The starting design was a 92-residue helical minibinder set against an immunoglobulin-like domain-containing protein from Paeniclostridium sordellii.

Target sequence: TKKVTVVVKAKPEIKKEVKNEAPVITATENLILEVGQKFDMSMLNVKVSDKEDKNLDVKYEGKVNTDSAGNYTITITAKDSKGLTTTKKVTVVVKAKPEIKKEVKNEAPVITA

Starting binder sequence: SNDAKAFIRELKRALRAKAKKIDPDDTALQVLYNLEQFAIDMARKQGKDEFALIIYYVFNGLYPEVIENPKMSIEEILDMSLDALEKALGNQ

Modelled complex:
Amino acid sequence: TKKVTVVVKAKPEIKKEVKNEAPVITATENLILEVGQKFDMSMLNVKVSDKEDKNLDVKYEGKVNTDSAGNYTITITAKDSKGLTTTKKVTVVVKAKPEIKKEVKNEAPVITA
Amino acid sequence: SNDAKAFIRELKRALRAKAKKIDPDDTALQVLYNLEQFAIDMARKQGKDEFALIIYYVFNGLYPEVIENPKMSIEEILDMSLDALEKALGNQ
């Protein structure tokens, strides 16, 4: 008995043999941090799915500088093997707690100089 | 205090003016952050660090509302912010 080595003809391109739908991205869309807190992408709970395509290319663009108060955007892009693309934007706000300066009473100087 | 009353009156006027210049395409979160930072900056530039801290805590209480209601208009966010600030600073 011979084992058949099947030469599967390579498809010349990624065929759209199932649904032609872009991936779905689920993520935290709004995050608030304080200066000095650590940011990690896991905080966004990013989940990417496609009903028919398990070969998803996920990219992240943007940075969050947690040392500087600001309004930052992270862009999540998911692309399936057919090139269908979905984009989701996340806003990360980094807030700084205002410092209370030491108050120095301005008393009339006692001149000894 | 008369100092707090004068500050909140000036702040409310300035925030209304700031809100008119906000990009209508900004998200509700971005709008709230911009109003907060403007208000804090105004207080600090006047040497009123204690008011800046109060503003910070007031706005901390507002972020959940905006996160839960991301389609709030600029006017709704402004009105909410002015009301909260008046309650906090008007009693100083």
């Amino acid at each position: 008995t011979k084992k058949v080595t099947v030469v599967v003809k390579a498809k010349p391109e990624i065929k759209k043999e199932v649904k032609n739908e872009a991936p779905v991205i689920t993520a935290t869309e709004n995050l608030i941090l304080e200066v000095g807190q650590k940011f990690d992408m896991s905080m966004l709970n990013v989940k990417v799915s496609d009903k028919e395509d398990k070969n998803l290319d996920v990219k992240y663009e943007g940075k969050v500088n947690t040392d500087s108060a600001g309004n930052y955007t992270i862009t999540i892009t998911a692309k399936d093997s057919k090139g269908l693309t979905t984009t989701k934007k996340v806003t990360v706000v980094v807030k700084a707690k205002p410092e209370i300066k030491k108050e120095v009473k301005n008393e009339a100087p006692v001149i000894t100089a | 205090s008369n100092d707090a009353k004068a500050f909140i009156r000036e702040l409310k006027r300035a925030l209304r003016a700031k809100a008119k210049k906000i990009d209508p395409d900004d998200t509700a979160l971005q709008v709230l952050y911009n109003l907060e930072q403007f208000a804090i900056d105004m207080a600090r530039k006047q040497g009123k660090d204690e008011f800046a801290l109060i503003i910070y805590y007031v706005f901390n209480g507002l972020y959940p509302e905006v996160i839960e209601n991301p389609k709030m208009s600029i006017e709704e966010i402004l009105d909410m912010s002015l009301d909260a600030l008046e309650k906090a600073l008007g009693n100083q």

All structures, and all judgments of whether a mutation helped, hurt or preserved binding, were computed rather than measured.

The binder lay with helices 2 and 3 across the target's strands and an adjoining loop. On the strands, binder L29, Q30, Y33, Y63 and I67 covered a patch that included target I32, N71, T91 and V93. Binder E36 and N60 made polar contacts with target K95, while binder I40, D49, A52, L53, Y56 and Y57 met the loop from target A96 to K101. This design was the first reference, the best so far against which a variant was compared.

## Round 1: position 5

In comparison to the reference, the binder carrying K to R at position 5 showed essentially no change in predicted affinity. Neither side chain made steady contact with the target from this site on helix 1, and the exchange preserved the positive charge. K5 was kept.

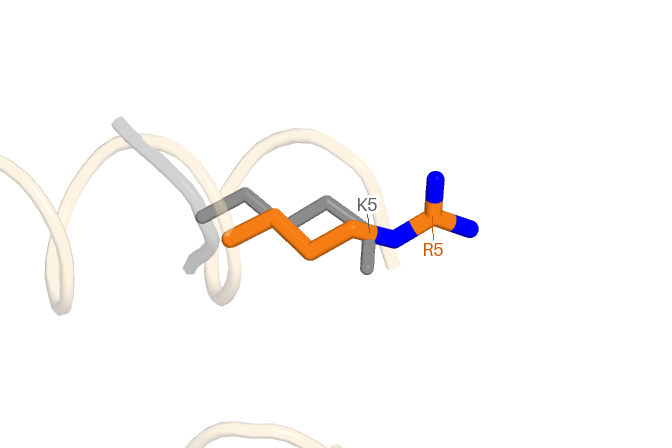
K to R at position 5, with the old side chain gray and the new one orange; target residues, blue in close-ups, are too distant to appear here. Here and below, any dashes link polar atoms that lie close in one sampled model; some don't hold up in repeat predictions, and the text doesn't count them.

## Round 2: position 56

After Y to I at position 56, the predicted affinity was much lower. From helix 3, Y56 had hydrogen-bonded to target E34 and lain against target K95 through P98. Isoleucine has neither the hydroxyl nor the broad ring, which may explain why the variant could not be placed reliably on the target.

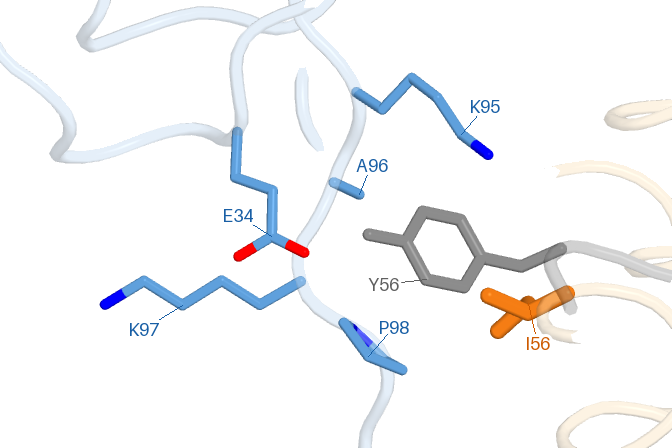
Y to I at position 56, beside target E34 and K95 through P98.

## Round 3: position 29

L to A at position 29 appeared detrimental to predicted binding. L29, on helix 2, had rested against target N30, I32, T91 and V93. The variant's placement was uncertain, but a methyl group was probably too small to cover this partly hydrophobic patch.

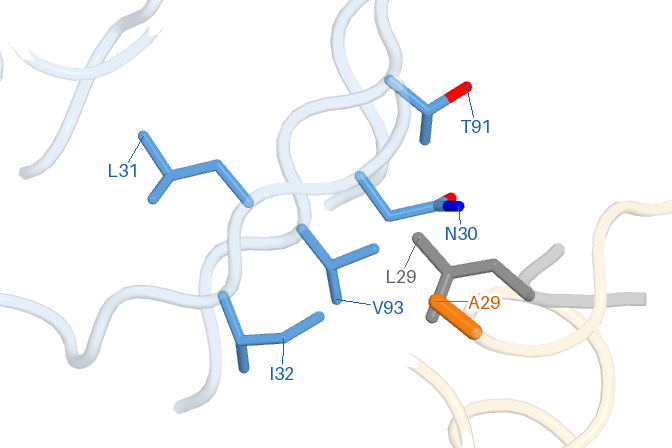
L to A at position 29, with target N30, I32, T91 and V93.

## Round 4: position 36

Compared with the reference, the binder carrying E to P at position 36 showed a large loss of predicted affinity. E36 had formed a salt bridge with target K95, and no dependable complex emerged for the variant. Proline removed the charge and, lacking a backbone NH, may also have distorted helix 2.

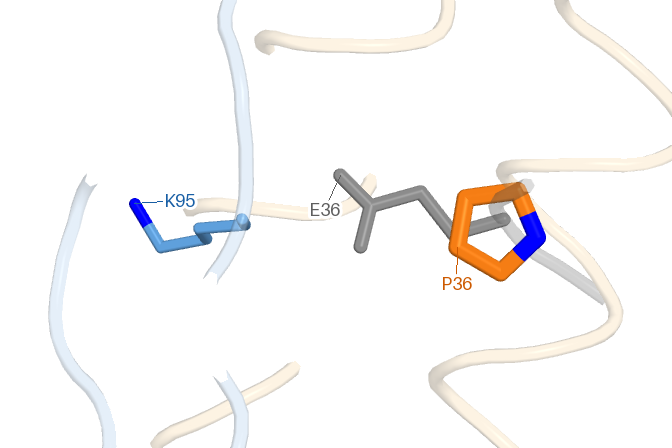
E to P at position 36, next to target K95.

## Round 5: position 27

After T to Y at position 27, the computed affinity was lower. T27, in a binder loop, had only grazed target T91, and tyrosine made no lasting contact. So small a difference in contacts did not explain the loss.

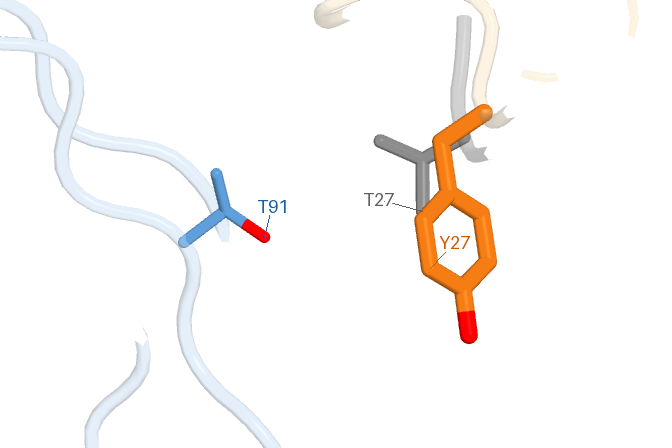
T to Y at position 27, near target T91.

## Round 6: position 56

Y to K at position 56 appeared strongly detrimental to modelled binding. Lysine might in principle have paired with target E34, the tyrosine's hydrogen-bond partner, but no convincing bound arrangement was found. As with isoleucine, losing the ring and its hydroxyl was a likely cause, perhaps compounded by repulsion from target K95 and K97.

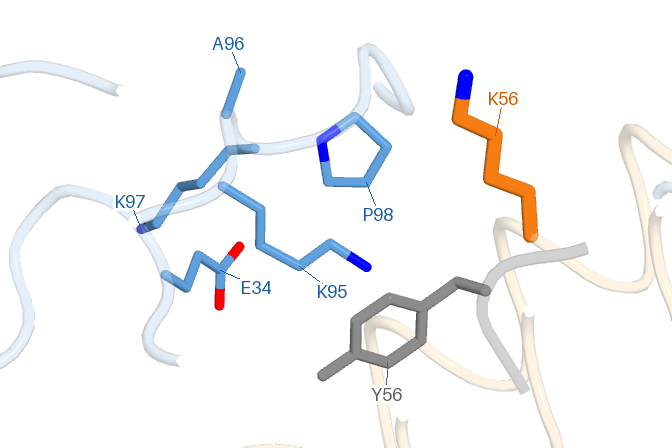
Y to K at position 56, among target E34, K95, K97 and P98.

## Round 7: positions 29 and 63

Relative to the reference, the binder carrying L to F at position 29 and Y to D at position 63 showed a large drop in predicted affinity. Both original residues had touched target I32, and Y63, on helix 3, had also lain against target K95. The variant had no reliable placement, and this round alone could not divide the blame.

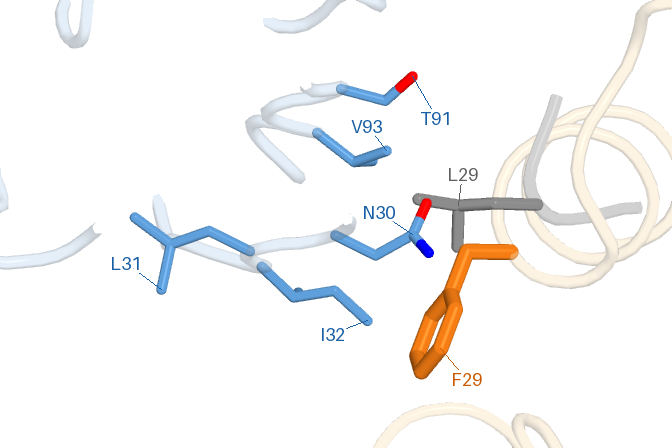
L to F at position 29, with target N30, I32, T91 and V93.

## Round 8: position 36

After E to Y at position 36, the expected affinity was lower. The salt bridge to target K95 gave way to a hydrogen bond with the backbone of target A96. Binder Y33 also lost its packing against target K95, as did binder I40 against target P98. The new bond apparently could not make up for these losses.

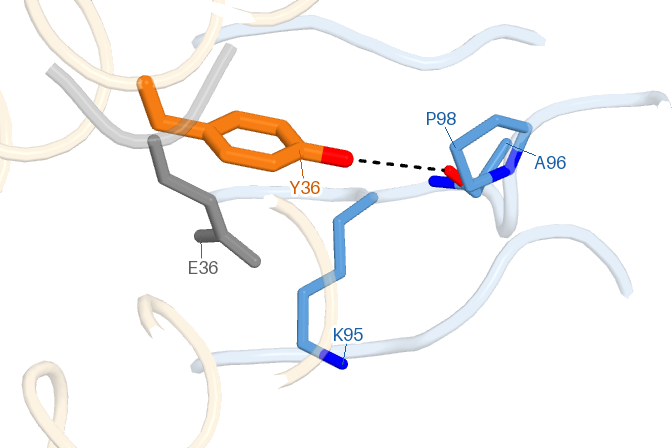
E to Y at position 36, with target K95, A96 and P98.

## Round 9: positions 53 and 56

L to M at position 53, together with Y to L at position 56, appeared highly detrimental to predicted binding. L53, on helix 3, had contacted target K97 and I100, near the stretch covered by binder Y56. Although both replacements were hydrophobic, the variant's binding geometry remained uncertain. The result fitted a need for tyrosine at position 56, though methionine may have contributed.

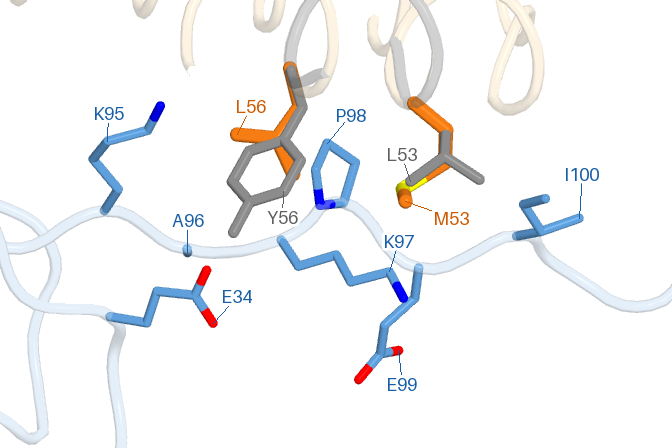
L to M at position 53 and Y to L at position 56, laid onto the earlier design's pose beside target E34 and K95 through I100.

## Round 10: positions 33 and 49

In comparison to the reference, the binder carrying Y to H at position 33 and D to W at position 49 showed a gain in predicted affinity. On helix 2, H33 kept the tyrosine's packing against target G70, N71 and V93, lost that against K95, and hydrogen-bonded to target N71 instead of the G70 backbone. Binder N34 also gained a hydrogen bond to target N71, while binder Y56 lost its packing against target K95.

On helix 3, W49 lay against target I100 and K101 as aspartate had, but without the hydrogen bond to the K101 backbone. The bonds to target N71 or the broad nonpolar face of tryptophan could have helped, but neither mutation was tested alone. Both were carried forward in the new reference.

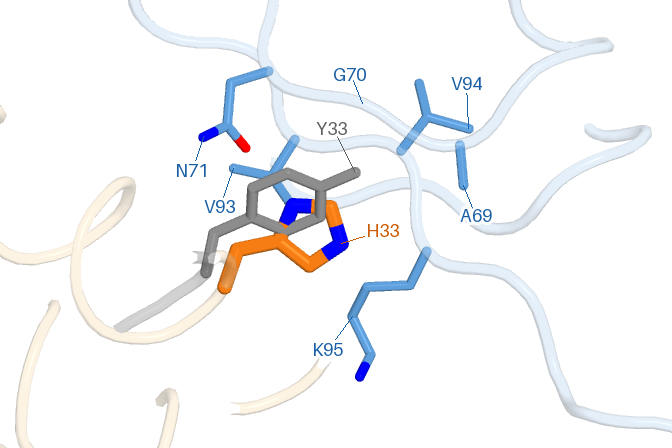
Y to H at position 33, with target G70, N71, V93 and K95.

## Round 11: positions 53 and 57

After L to T at position 53 and Y to K at position 57, the predicted affinity was far below that of the new reference. Leucine's packing against target K97 and I100 dwindled to glancing contact with P98 and I100. Y57, also on helix 3, had leaned on and hydrogen-bonded to target K97, whereas lysine found no steady partner. Together the mutations probably loosened the hold on the target loop.

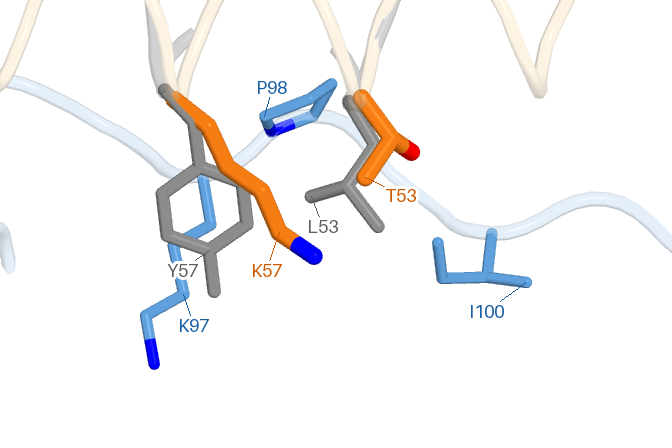
L to T at position 53 and Y to K at position 57, with target K97, P98 and I100.

## Round 12: position 29

L to F at position 29, now on its own, appeared detrimental to computed binding. Phenylalanine reached the same target residues as leucine, and binder Y56 regained contact with target K95. However, binder H33 lost its hydrogen bond to target N71 and its packing against G70, and binder Q30 lost contact with target N71. With alanine also unfavorable, the site seemed to suit leucine's size and shape.

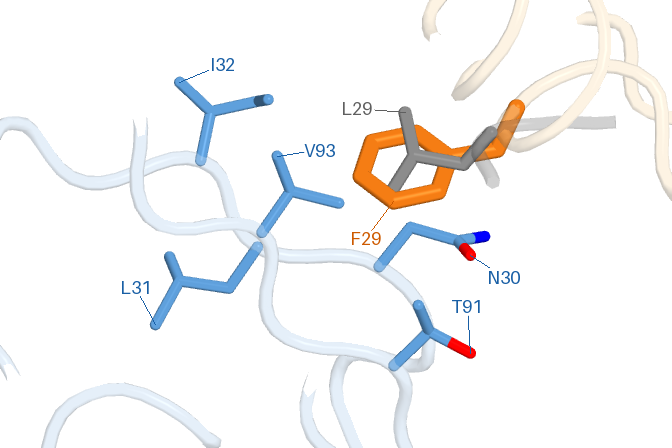
L to F at position 29, facing target N30, I32, T91 and V93.

## Round 13: position 63

Against the reference, the binder carrying Y to D at position 63 showed about the same predicted affinity. Aspartate still touched target I32 and replaced packing against target K95 with a salt bridge. Binder Y56 gained contact with target K95, while binder L29 lost contact with target T91. The charge pair may have offset the missing ring, but the reference kept Y63.

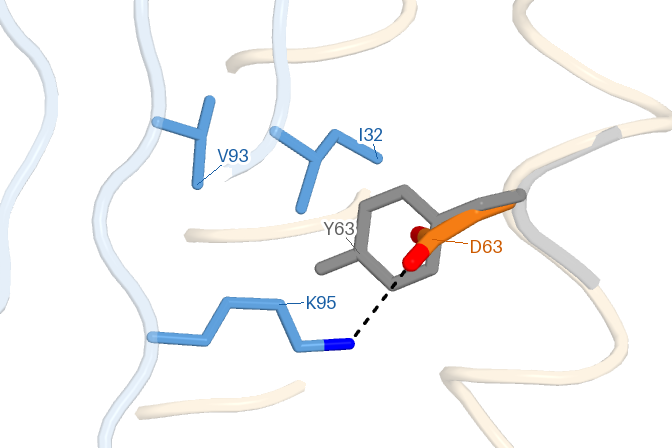
Y to D at position 63, with target I32, V93 and K95.

## Round 14: positions 36 and 56

After E to L at position 36 and Y to M at position 56, the modelled affinity was much lower. These nonpolar side chains could not reproduce the salt bridge to target K95 or the hydrogen bond to target E34, and no trustworthy complex was obtained. Their separate effects were unknown, although both positions had already been sensitive to single mutations.

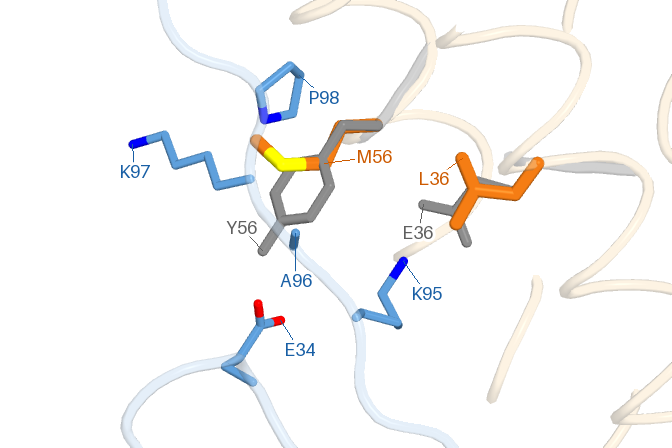
E to L at position 36 and Y to M at position 56, laid onto the earlier design's pose near target E34 and K95 through P98.

## Round 15: positions 27 and 60

T to G at position 27, combined with N to D at position 60, appeared very harmful to predicted binding. On helix 3, D60 turned a hydrogen bond with target K95 into a salt bridge, but brought a negative charge close to target E34. Glycine lost the faint contact with target T91, which binder L29 also ceased to touch, while binder Y56 gained contact with target K95. Charge repulsion, a more flexible binder loop, or both may have outweighed the salt bridge.

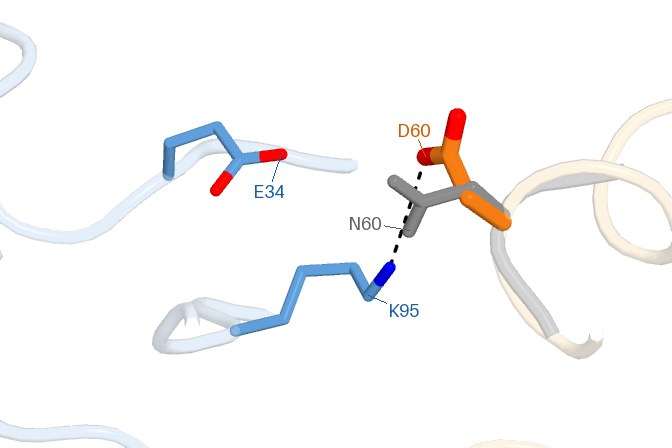
N to D at position 60, with the old binder laid onto the new pose beside target E34 and K95.

## Round 16: positions 63 and 89

Compared with the reference, the binder carrying Y to S at position 63 and L to F at position 89 showed a loss of predicted affinity. Serine only brushed target I32 and K95, where tyrosine had packed, although binder Y56 gained contact with K95. Serine offered neither tyrosine's surface nor aspartate's charge, a plausible cause. Position 89, on helix 4, made no steady target contact before or after, but an indirect effect could not be excluded.

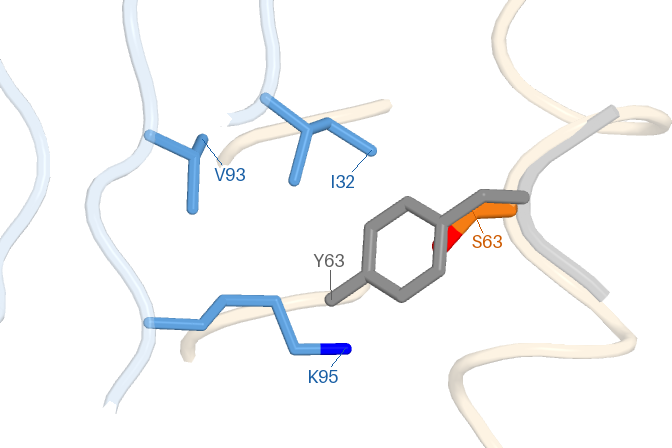
Y to S at position 63, with target I32, V93 and K95.

## Round 17: position 36

After E to H at position 36, the predicted affinity was far lower. Histidine could not supply a negative charge to pair with target K95, and the variant could not be positioned with confidence. Every replacement tried here had removed that charge and fared worse, suggesting that the salt bridge mattered.

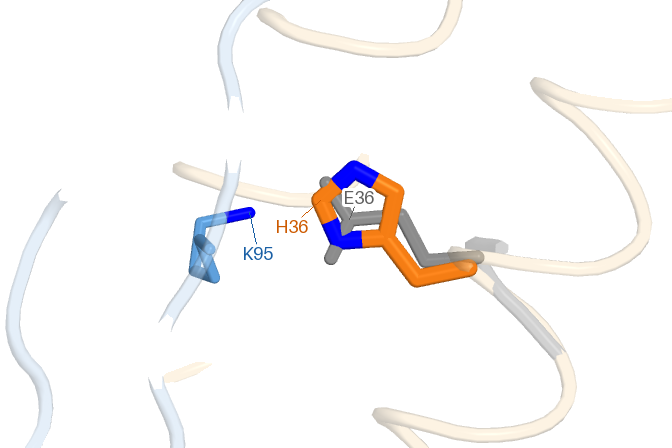
E to H at position 36, laid onto the earlier design's pose next to target K95.

## Round 18: position 30

Q to M at position 30 appeared beneficial to predicted binding. From helix 2, methionine lay against target N71 and T91 just as glutamine had, so the contacts alone did not explain the gain. A flexible nonpolar chain may have been easier to bury than an amide that made no hydrogen bond to the target. M30 was carried forward in the new reference.

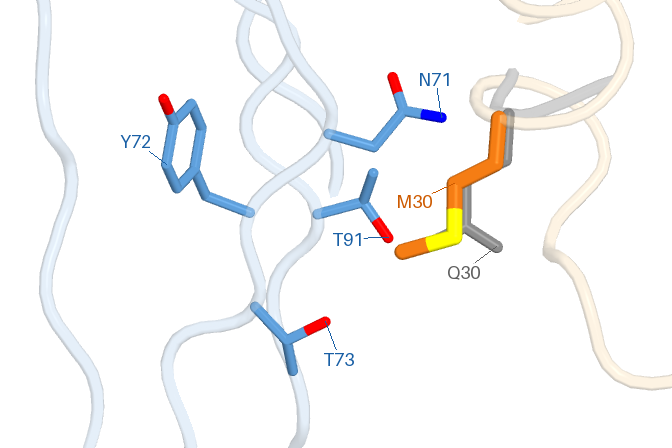
Q to M at position 30, with target N71, Y72, T73 and T91.

## Round 19: position 52

In comparison to the reference, the binder carrying A to Y at position 52 showed a large loss of computed affinity. Tyrosine kept alanine's contact with target P98 and added packing and a backbone hydrogen bond at target E99. Yet binder I40, L53 and Y56 lost their packing against target P98, K97 and A96, respectively. The bulky ring on helix 3 probably pushed the target loop out of place, and A52 was retained.

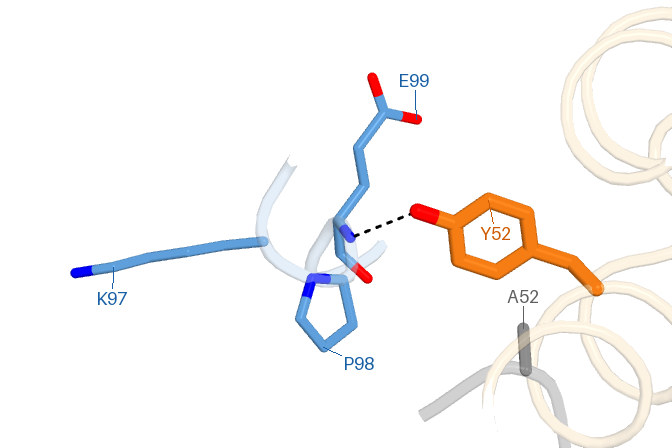
A to Y at position 52, with target K97, P98 and E99.

## The final design and the target's preferences

The best design was the reference from round 18, which combined Q to M at position 30, Y to H at position 33 and D to W at position 49. Its predicted binding was far better than that of the starting design, and its interface was modelled with confidence.

Final binder sequence: SNDAKAFIRELKRALRAKAKKIDPDDTALMVLHNLEQFAIDMARKQGKWEFALIIYYVFNGLYPEVIENPKMSIEEILDMSLDALEKALGNQ

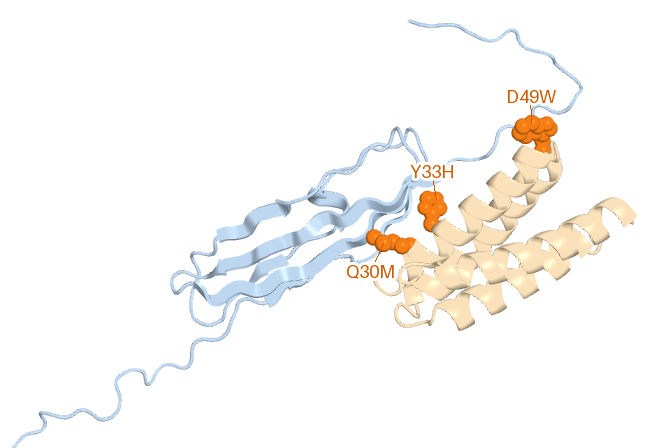
The whole final complex, with the target pale blue, the binder pale orange and the side chains that differ from the start as orange spheres.

The predictions most clearly favored tyrosine at binder position 56, bonding to target E34 with its ring along A96 to P98, and glutamate at binder position 36, pairing with target K95. Nearby, binder position 63 accepted tyrosine or aspartate, while neutral N60 seemed the safer choice beside target E34, although aspartate there was tested only with a second mutation.

On the strands, the predictions favored a medium-sized aliphatic residue, binder L29, over target I32 and V93, and nonpolar M30 against target N71 and T91. Binder H33 and N34 supplied hydrogen bonds to target N71, and in the final model binder T27 supplied one to target T91. Along the target loop, the favored design had a small A52 against target P98, hydrophobic L53 against target K97 and I100, Y57 bonded to target K97, and a large W49 against target I100 and K102. The evidence for H33 and W49, and for L53 and Y57, came only from paired mutations.

The predictions argued against replacing binder Y56, removing the charge at position 36, shrinking or enlarging L29, and putting a bulky ring at position 27 or 52. They did not reward a new hydrogen bond or salt bridge when it came with apparent crowding or a nearby like charge.